Designing a minibinder against the UPF0102 protein SAMN05880556_103358

The target, an alphaproteobacterial protein or possibly one domain of it, has this sequence: MRARSNWGREAVGKTRNRIDRRRAERLGRLAELACRLVLWLKGYRILATRLRLPVGEIDIIAAKGRVLAVVEVKARASLPQALAALPQTSWRRRHAAISHFVARRPHLGHHAIRFDLMVVLPRRLPRHIKDVWRLEN

The starting binder, 64 residues long, has this sequence: MSERERKAARVKRLADRFAERYQSPDASEDEAMDLLYRLLTALDTVPRAEGIAAARDLERQINR

Here is the predicted structure of the unmutated complex.
Amino acid sequence: MRARSNWGREAVGKTRNRIDRRRAERLGRLAELACRLVLWLKGYRILATRLRLPVGEIDIIAAKGRVLAVVEVKARASLPQALAALPQTSWRRRHAAISHFVARRPHLGHHAIRFDLMVVLPRRLPRHIKDVWRLEN
Amino acid sequence: MSERERKAARVKRLADRFAERYQSPDASEDEAMDLLYRLLTALDTVPRAEGIAAARDLERQINR
């Protein structure tokens, strides 16, 4: 039969997965830093990055005036690929996370929450697409 | 050179270097991240209007 136990394959798989994971983490960090630059340029103040809660997760929380933007970062090869992925995003988890974040920060209660997408294409600055999702009543 | 002028010059240098390296196929991802991190830090040291001017020039260079 095919071979031996998974010991050799697992070891090779771990090394490969670790290298791929490191690269994915680097690309994600670069994408997020680029998004922070564009948000800064547009007058936003970054309140949090990489928020991870049991109820949900958010890539970037940023404020400008009376708007509290919940930003999802998508790094893709092209704009159509990024937009095609939009229906797959669990915006309800982002909504749950921002609700929890605001509940513990009373000064944010007056802000209007907006869900935004930022698309990061190769060697381009991110494109910022506002108001891509709303909670249905 | 005043402290304000020195900080503005640093922002411009970092923005120019980032634009060059970010578009280069030879530059590493680590290099681009280091420059961008330094640029974001430097932007906090200047009046917003001056930082915006430098960042808009950078945006035009990259996203033509």

The site runs along a helical stretch of the target, from R22 to K42, and takes in a loop carrying R123, R124 and L125. It mixes arginines with hydrophobic side chains, among them L30, L33, L37, W40 and L41. The binder's second helix lies along the helical stretch, its third reaches from target W40 to the loop, and its first contributes Y22. All structures and outcomes here are computed from modelled interfaces, and none is measured.

1. Is I52V a predicted improvement over the starting design? Yes, a large one. In the binder's third helix, I52 rests against target W40. The smaller valine keeps that contact and also reaches target L41, while binder R48 gains a hydrogen bond to the L41 backbone. Losing a methyl group probably lets the helix settle closer. This variant becomes the current lead.

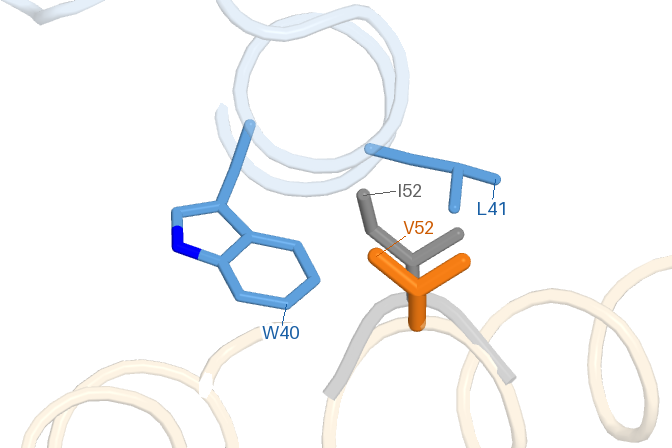
I52V beside target W40 and L41, with the old side chain gray, the new one orange and target residues blue. Each close-up shows one of several predicted models, with close polar atoms joined by dashes; the description keeps to bonds found in a majority of the models.

2. If we introduce R56F, should we expect the binder to improve? No, expect a steep decline. R56, a turn further along the third helix, lies against target L41, whereas phenylalanine finds no lasting contact. Binder N63 gains target L125, but V52 loses target L41 and Y22 loses target L30. A rigid ring may fit this edge less well than arginine's flexible chain.

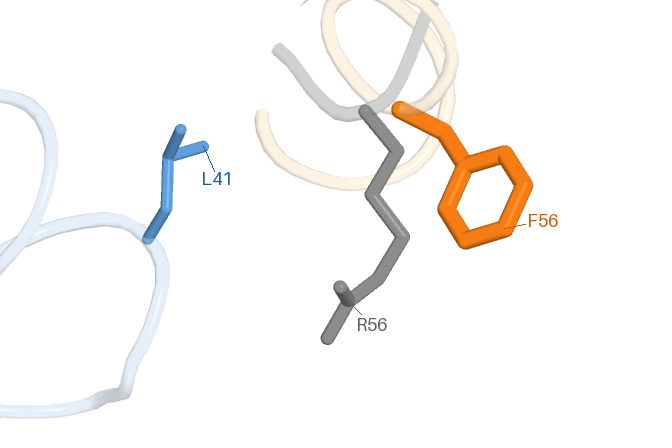
R56F with target L41.

3. Would you expect F18P/L43F to loosen the binder's hold? Yes, the predicted hold is far weaker. Binder F18, in the first helix, only grazes target L125, and L43, in the second, sits against target W40. The variant cannot be placed reliably on the target. Proline may disrupt its helix, or phenylalanine may crowd the tryptophan, but this round cannot separate the two.

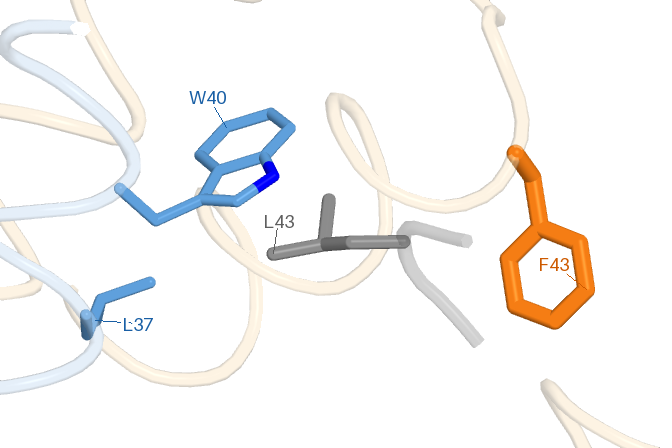
L43F near target L37 and W40, with the variant laid onto the earlier design's pose.

4. Will D44N/I62Y let the binder engage the target more strongly in the model? No, much less strongly. Binder position 44 just brushes target W40 with either side chain. Near the end of the third helix, I62 nestles against target R124 and L125; tyrosine keeps L125 but trades R124 for V38 and K42. Binder R48 now leans on target W40, while V52 and R56 lose target L41. The larger ring may displace the helix, though neither mutation is tested alone.

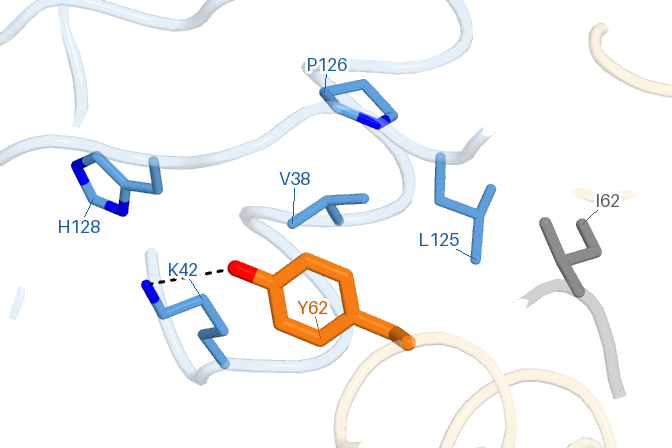
I62Y with target V38, K42 and L125, the old binder laid onto the new pose.

5. Is Q23W/L40V a predicted improvement over the current lead? No, it is a long step backward. Binder Q23 scarcely reaches target R123, but L40, in the second helix, fits among target L33, R36 and L37. No dependable binding arrangement emerges for the variant. Valine is shorter and less suited to helices than leucine, a plausible cause, although the bulky tryptophan could also contribute.

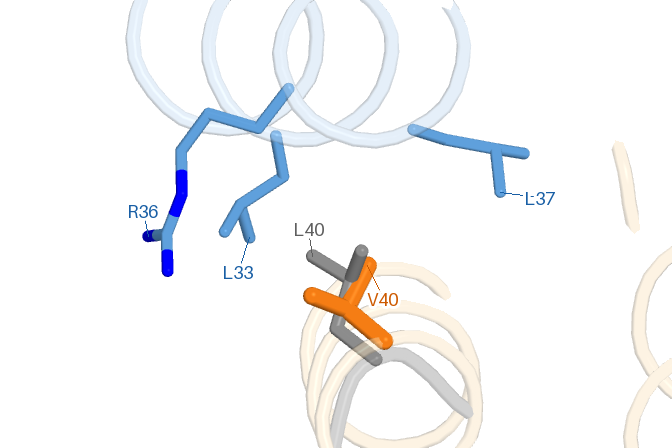
L40V with target L33, R36 and L37.

6. If we introduce R56L, should we expect the binder to improve? No, expect a large decline. Leucine touches target L41 just as arginine does, and no other contact changes, so the contacts do not explain the result. The current lead keeps R56.

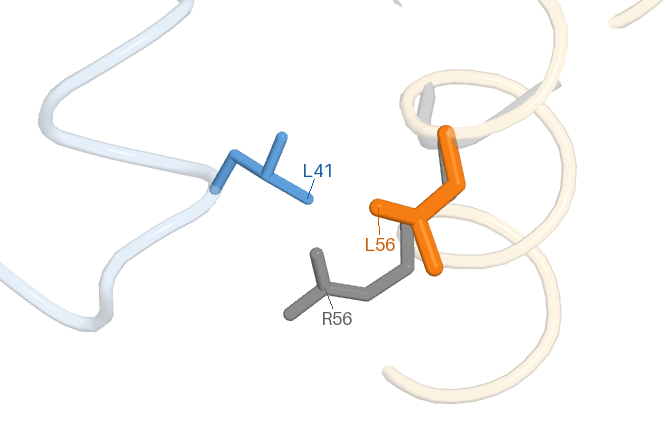
R56L with target L41.

7. Would you expect Y37E/R64P to loosen the binder's hold? No, it is predicted to tighten it. Neither binder Y37, in the second helix, nor the terminal R64 has a steady partner. E37 now lies against target L33, P64 skims target R124, and binder N63 gains contact with target L125. Adding an acid and removing a base may suit this arginine-rich target, but the credit belongs to the pair. Both mutations join the current lead.

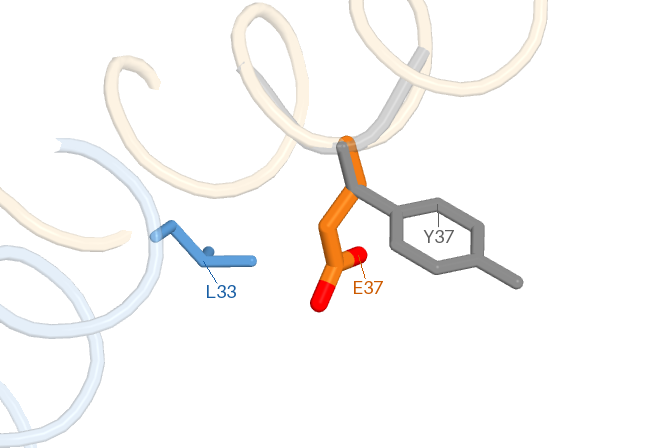
Y37E with target L33.

8. Will G51A let the binder engage the target more strongly in the model? No, less strongly. G51, in the third helix, hardly meets target W40, and alanine makes fuller contact. However, binder L39 loses target L37, V52 loses target L41, and R48 loses its hydrogen bond to the L41 backbone. The added methyl seems to act as a wedge where glycine allows a close approach.

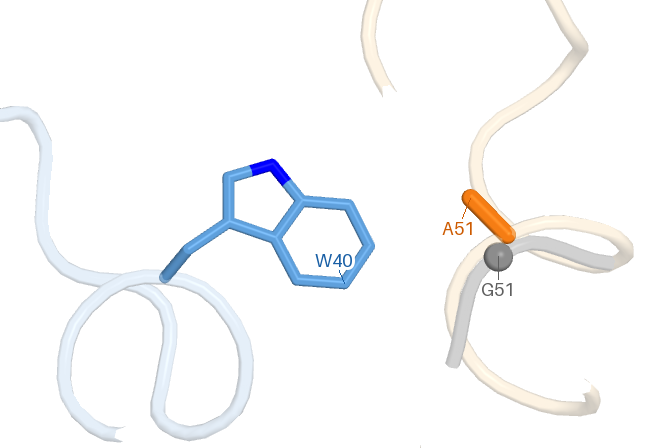
G51A with target W40.

9. Is Y22W a predicted improvement over the current lead? No, it is a step backward. From the first helix, Y22 touches target L30, R123 and R124 and hydrogen-bonds to the R124 backbone. Tryptophan keeps all of this and adds target V120. The contacts do not account for the decline, a reminder that touching more of the target need not mean fitting it better.

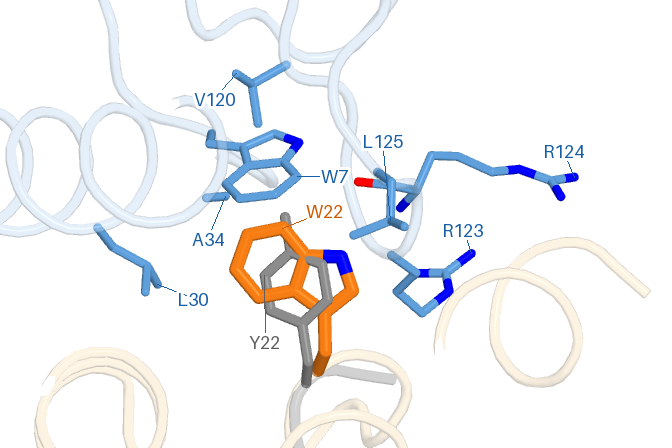
Y22W among target residues including L30, V120, R123 and R124.

10. If we introduce E29S/R48A, should we expect the binder to improve? No, expect a sharp decline. Binder E29, early in the second helix, forms a salt bridge with target R23 and touches L27; serine merely grazes target R26 and L30. Alanine cannot make the hydrogen bonds that binder R48 offers to the backbone of target W40 and L41. Binder A55 gains target W40, but V52 loses target L41. Both ends of the helical site lose an anchor, and either loss could matter.

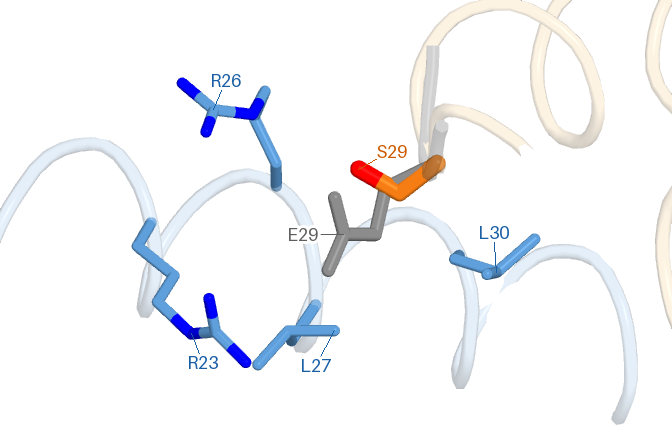
E29S with target R23, R26, L27 and L30.

11. Would you expect V52F/A55N to loosen the binder's hold? Yes, it is predicted to loosen it greatly. In the third helix, F52 keeps target L41 but leaves W40 for K42 and G43, while N55 touches L41 as alanine does. Binder R48 rests on target W40 but loses its hydrogen bond to L41. Binder R56 also loses L41, and Y22 loses target L30. Together, the larger side chains probably overfill a snug junction.

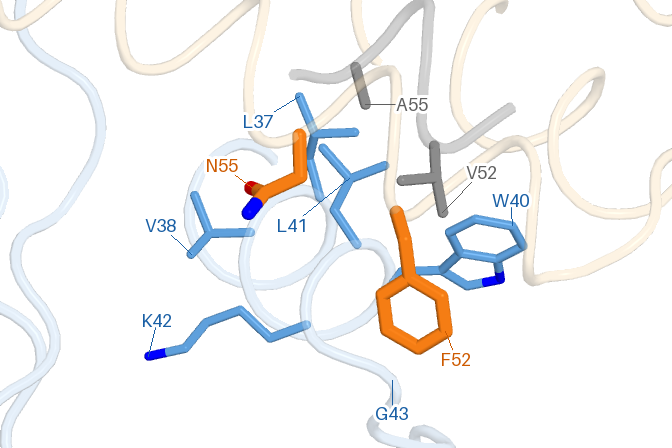
V52F/A55N with target residues including W40, L41, K42 and G43.

12. Will M33E/P64R let the binder engage the target more strongly in the model? No, about as strongly. Binder M33, in the second helix, spans target R26, R29, L30 and L33, of which glutamate keeps only R29 and L30. Restoring R64 removes a faint contact with target R124. Binder E29 also loses target R23 and L27, and E37 loses target L33. An acid near arginines might offset these losses, but the contacts do not show it. The current lead is unchanged.

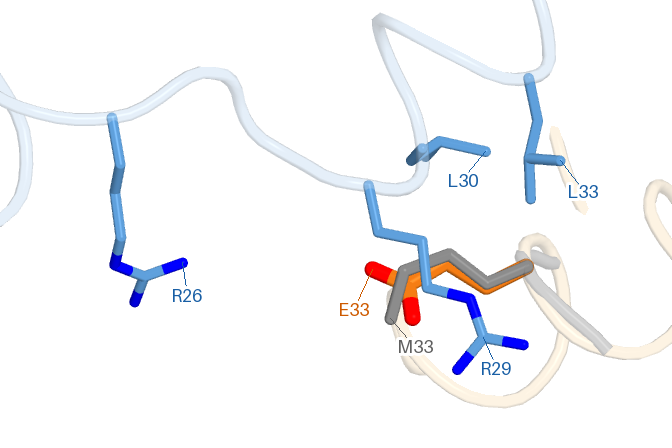
M33E with target R26, R29, L30 and L33.

13. Is E29R/L39D a predicted improvement over the current lead? No, it is far worse. Binder E29 pairs with target R23, and L39, also in the second helix, sits against target L37. The variant's position on the target becomes uncertain. Arginine would face like charges and aspartate would put a charge against a leucine, so either could be responsible.

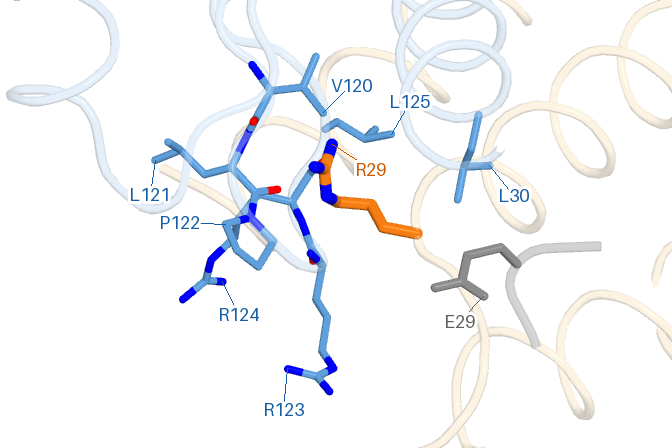
E29R with target L30 and V120 through L125, the variant laid onto the earlier design's pose.

14. If we introduce E37K/R56L, should we expect the binder to improve? No, expect no meaningful change. Binder K37 touches target L33 as glutamate does, and L56 keeps target L41. This is surprising, since R56L alone fares so poorly in round 6. The lysine or the changed background may compensate, though the contacts give no reason. Neither mutation is kept.

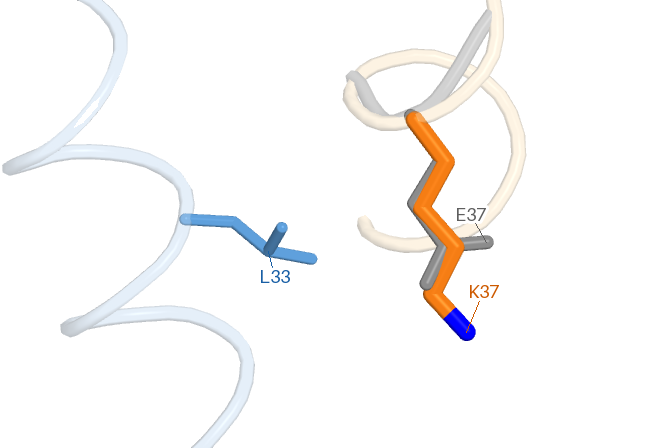
E37K with target L33.

15. Would you expect S24T to loosen the binder's hold? No, the predicted hold is essentially unchanged. S24, in the loop after the first helix, only brushes target R123, and threonine has no lasting contact. Binder I62 loses its backbone hydrogen bond to target R124 at no evident cost. Position 24 appears peripheral, and the current lead keeps serine.

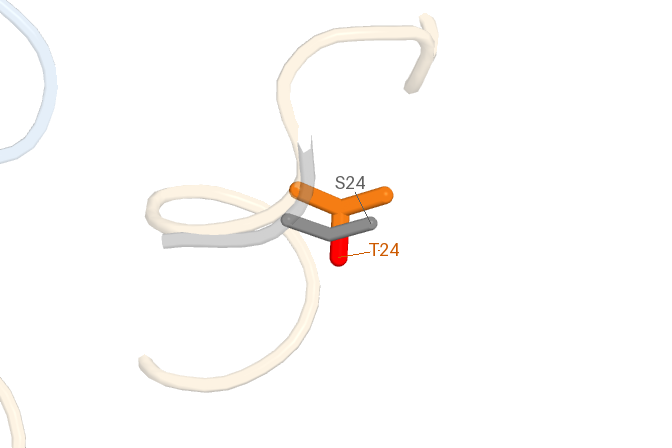
S24T, with no target residue close enough to be drawn.

16. Will E29F/M33I let the binder engage the target more strongly in the model? Yes, more strongly. Binder F29 gives up the salt bridge to target R23 but spreads across R23, R26, L27 and L30. I33 keeps methionine's partners, and binder D30 gains a salt bridge with target R22. Arginine's hydrocarbon stem and flat charged group can both accommodate an aromatic ring, which may explain the gain, although F29 is not tested alone. Both mutations enter the current lead.

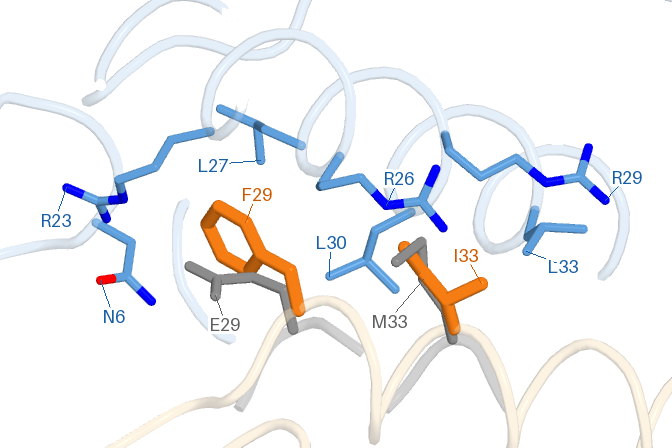
E29F/M33I with target residues including R23, R26, L27, R29, L30 and L33.

17. Is Q23E/I33A a predicted improvement over the current lead? No, it is on par. Binder position 23 still only skims target R123, and A33 keeps target R29 and L30 but loses R26 and L33. Binder L39 loses target L37, and L40 loses target L33. Binder D30 gives up its salt bridge with target R22 and settles against R26, while D34 gains one with target R29. The gains may balance the losses, and the current lead stays as it is.

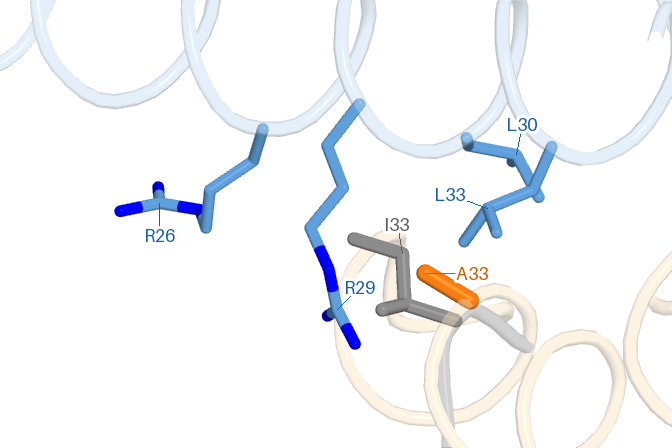
I33A with target R26, R29, L30 and L33.

18. If we introduce E37Q/I62R, should we expect the binder to improve? No, expect a large decline. In the current lead, binder E37 forms a salt bridge with target R29; glutamine keeps only the contact with target L33. Binder R62 abandons target R124 and L125 for V38 and K42. Binder R48 leans on target W40 and hydrogen-bonds to the backbone of target Y44 in place of L41, while V52 loses target L41 and D30 loses target R22. The resemblance to round 4 suggests that large side chains at 62 displace the third helix, though E37Q may share the blame.

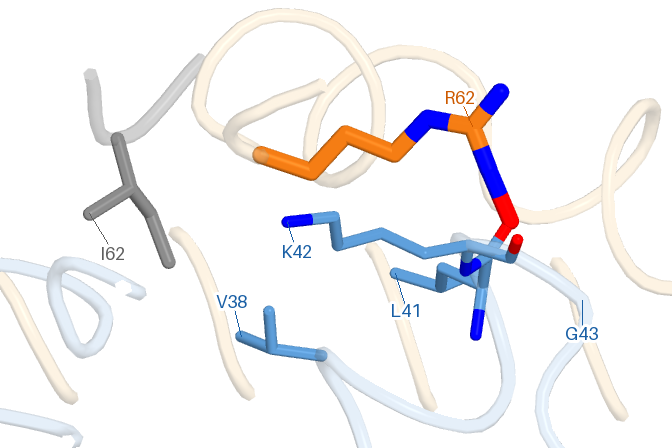
I62R with target V38, L41, K42 and G43, the old binder laid onto the new pose.

19. Would you expect L58V to loosen the binder's hold? No, the predicted hold stays about the same. L58, in the third helix, lightly touches target L37, and valine grazes both L37 and L125. Neither side chain seems to contribute much to the interface, and leucine stays.

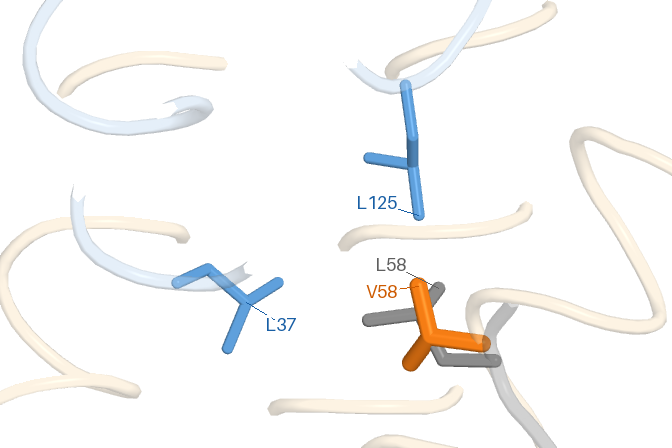
L58V with target L37 and L125.

The best design overall comes from round 16 and carries E29F/M33I/Y37E/I52V/R64P. It has a confidently modelled interface and is predicted to bind far better than the start. Its sequence is: MSERERKAARVKRLADRFAERYQSPDASFDEAIDLLERLLTALDTVPRAEGVAAARDLERQINP

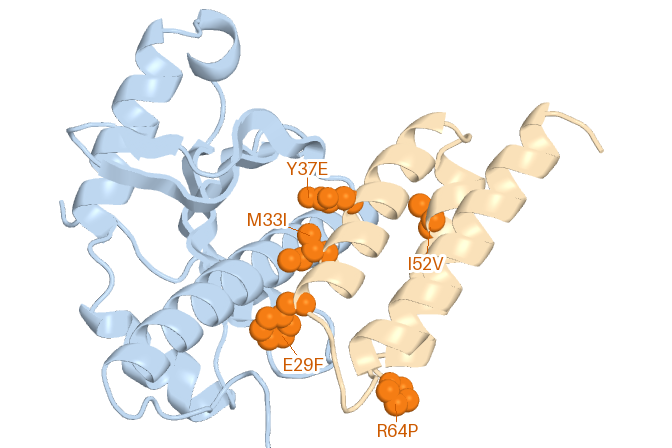
The whole final complex, with the target pale blue, the binder pale orange and the side chains that differ from the start shown as orange spheres.

Against this target, the predictions favor a hydrophobic face edged with acids. Binder L36, L39, L40 and L43 cover the target's helix from L33 to W40, F29 lies across its R23 to L30, and D30 and E37 pair with its R22, R26 and R29. Binder position 33 is forgiving, and even the charge at 37 can be reversed in one combination without predicted loss.

Around target W40 and L41, the predictions favor small side chains, with glycine at binder position 51, valine at 52 and alanine at 55, flanked by R48 to hydrogen-bond to the target's backbone. Arginine is the safest choice at 56. At the target's R123 to L125 loop, they favor tyrosine at 22 over tryptophan and a compact hydrophobic residue such as isoleucine at 62. They disfavor added bulk at 51, 52 or 62 and, on the weaker evidence of paired mutations, proline in the first helix or changes to the leucines at 39, 40 and 43.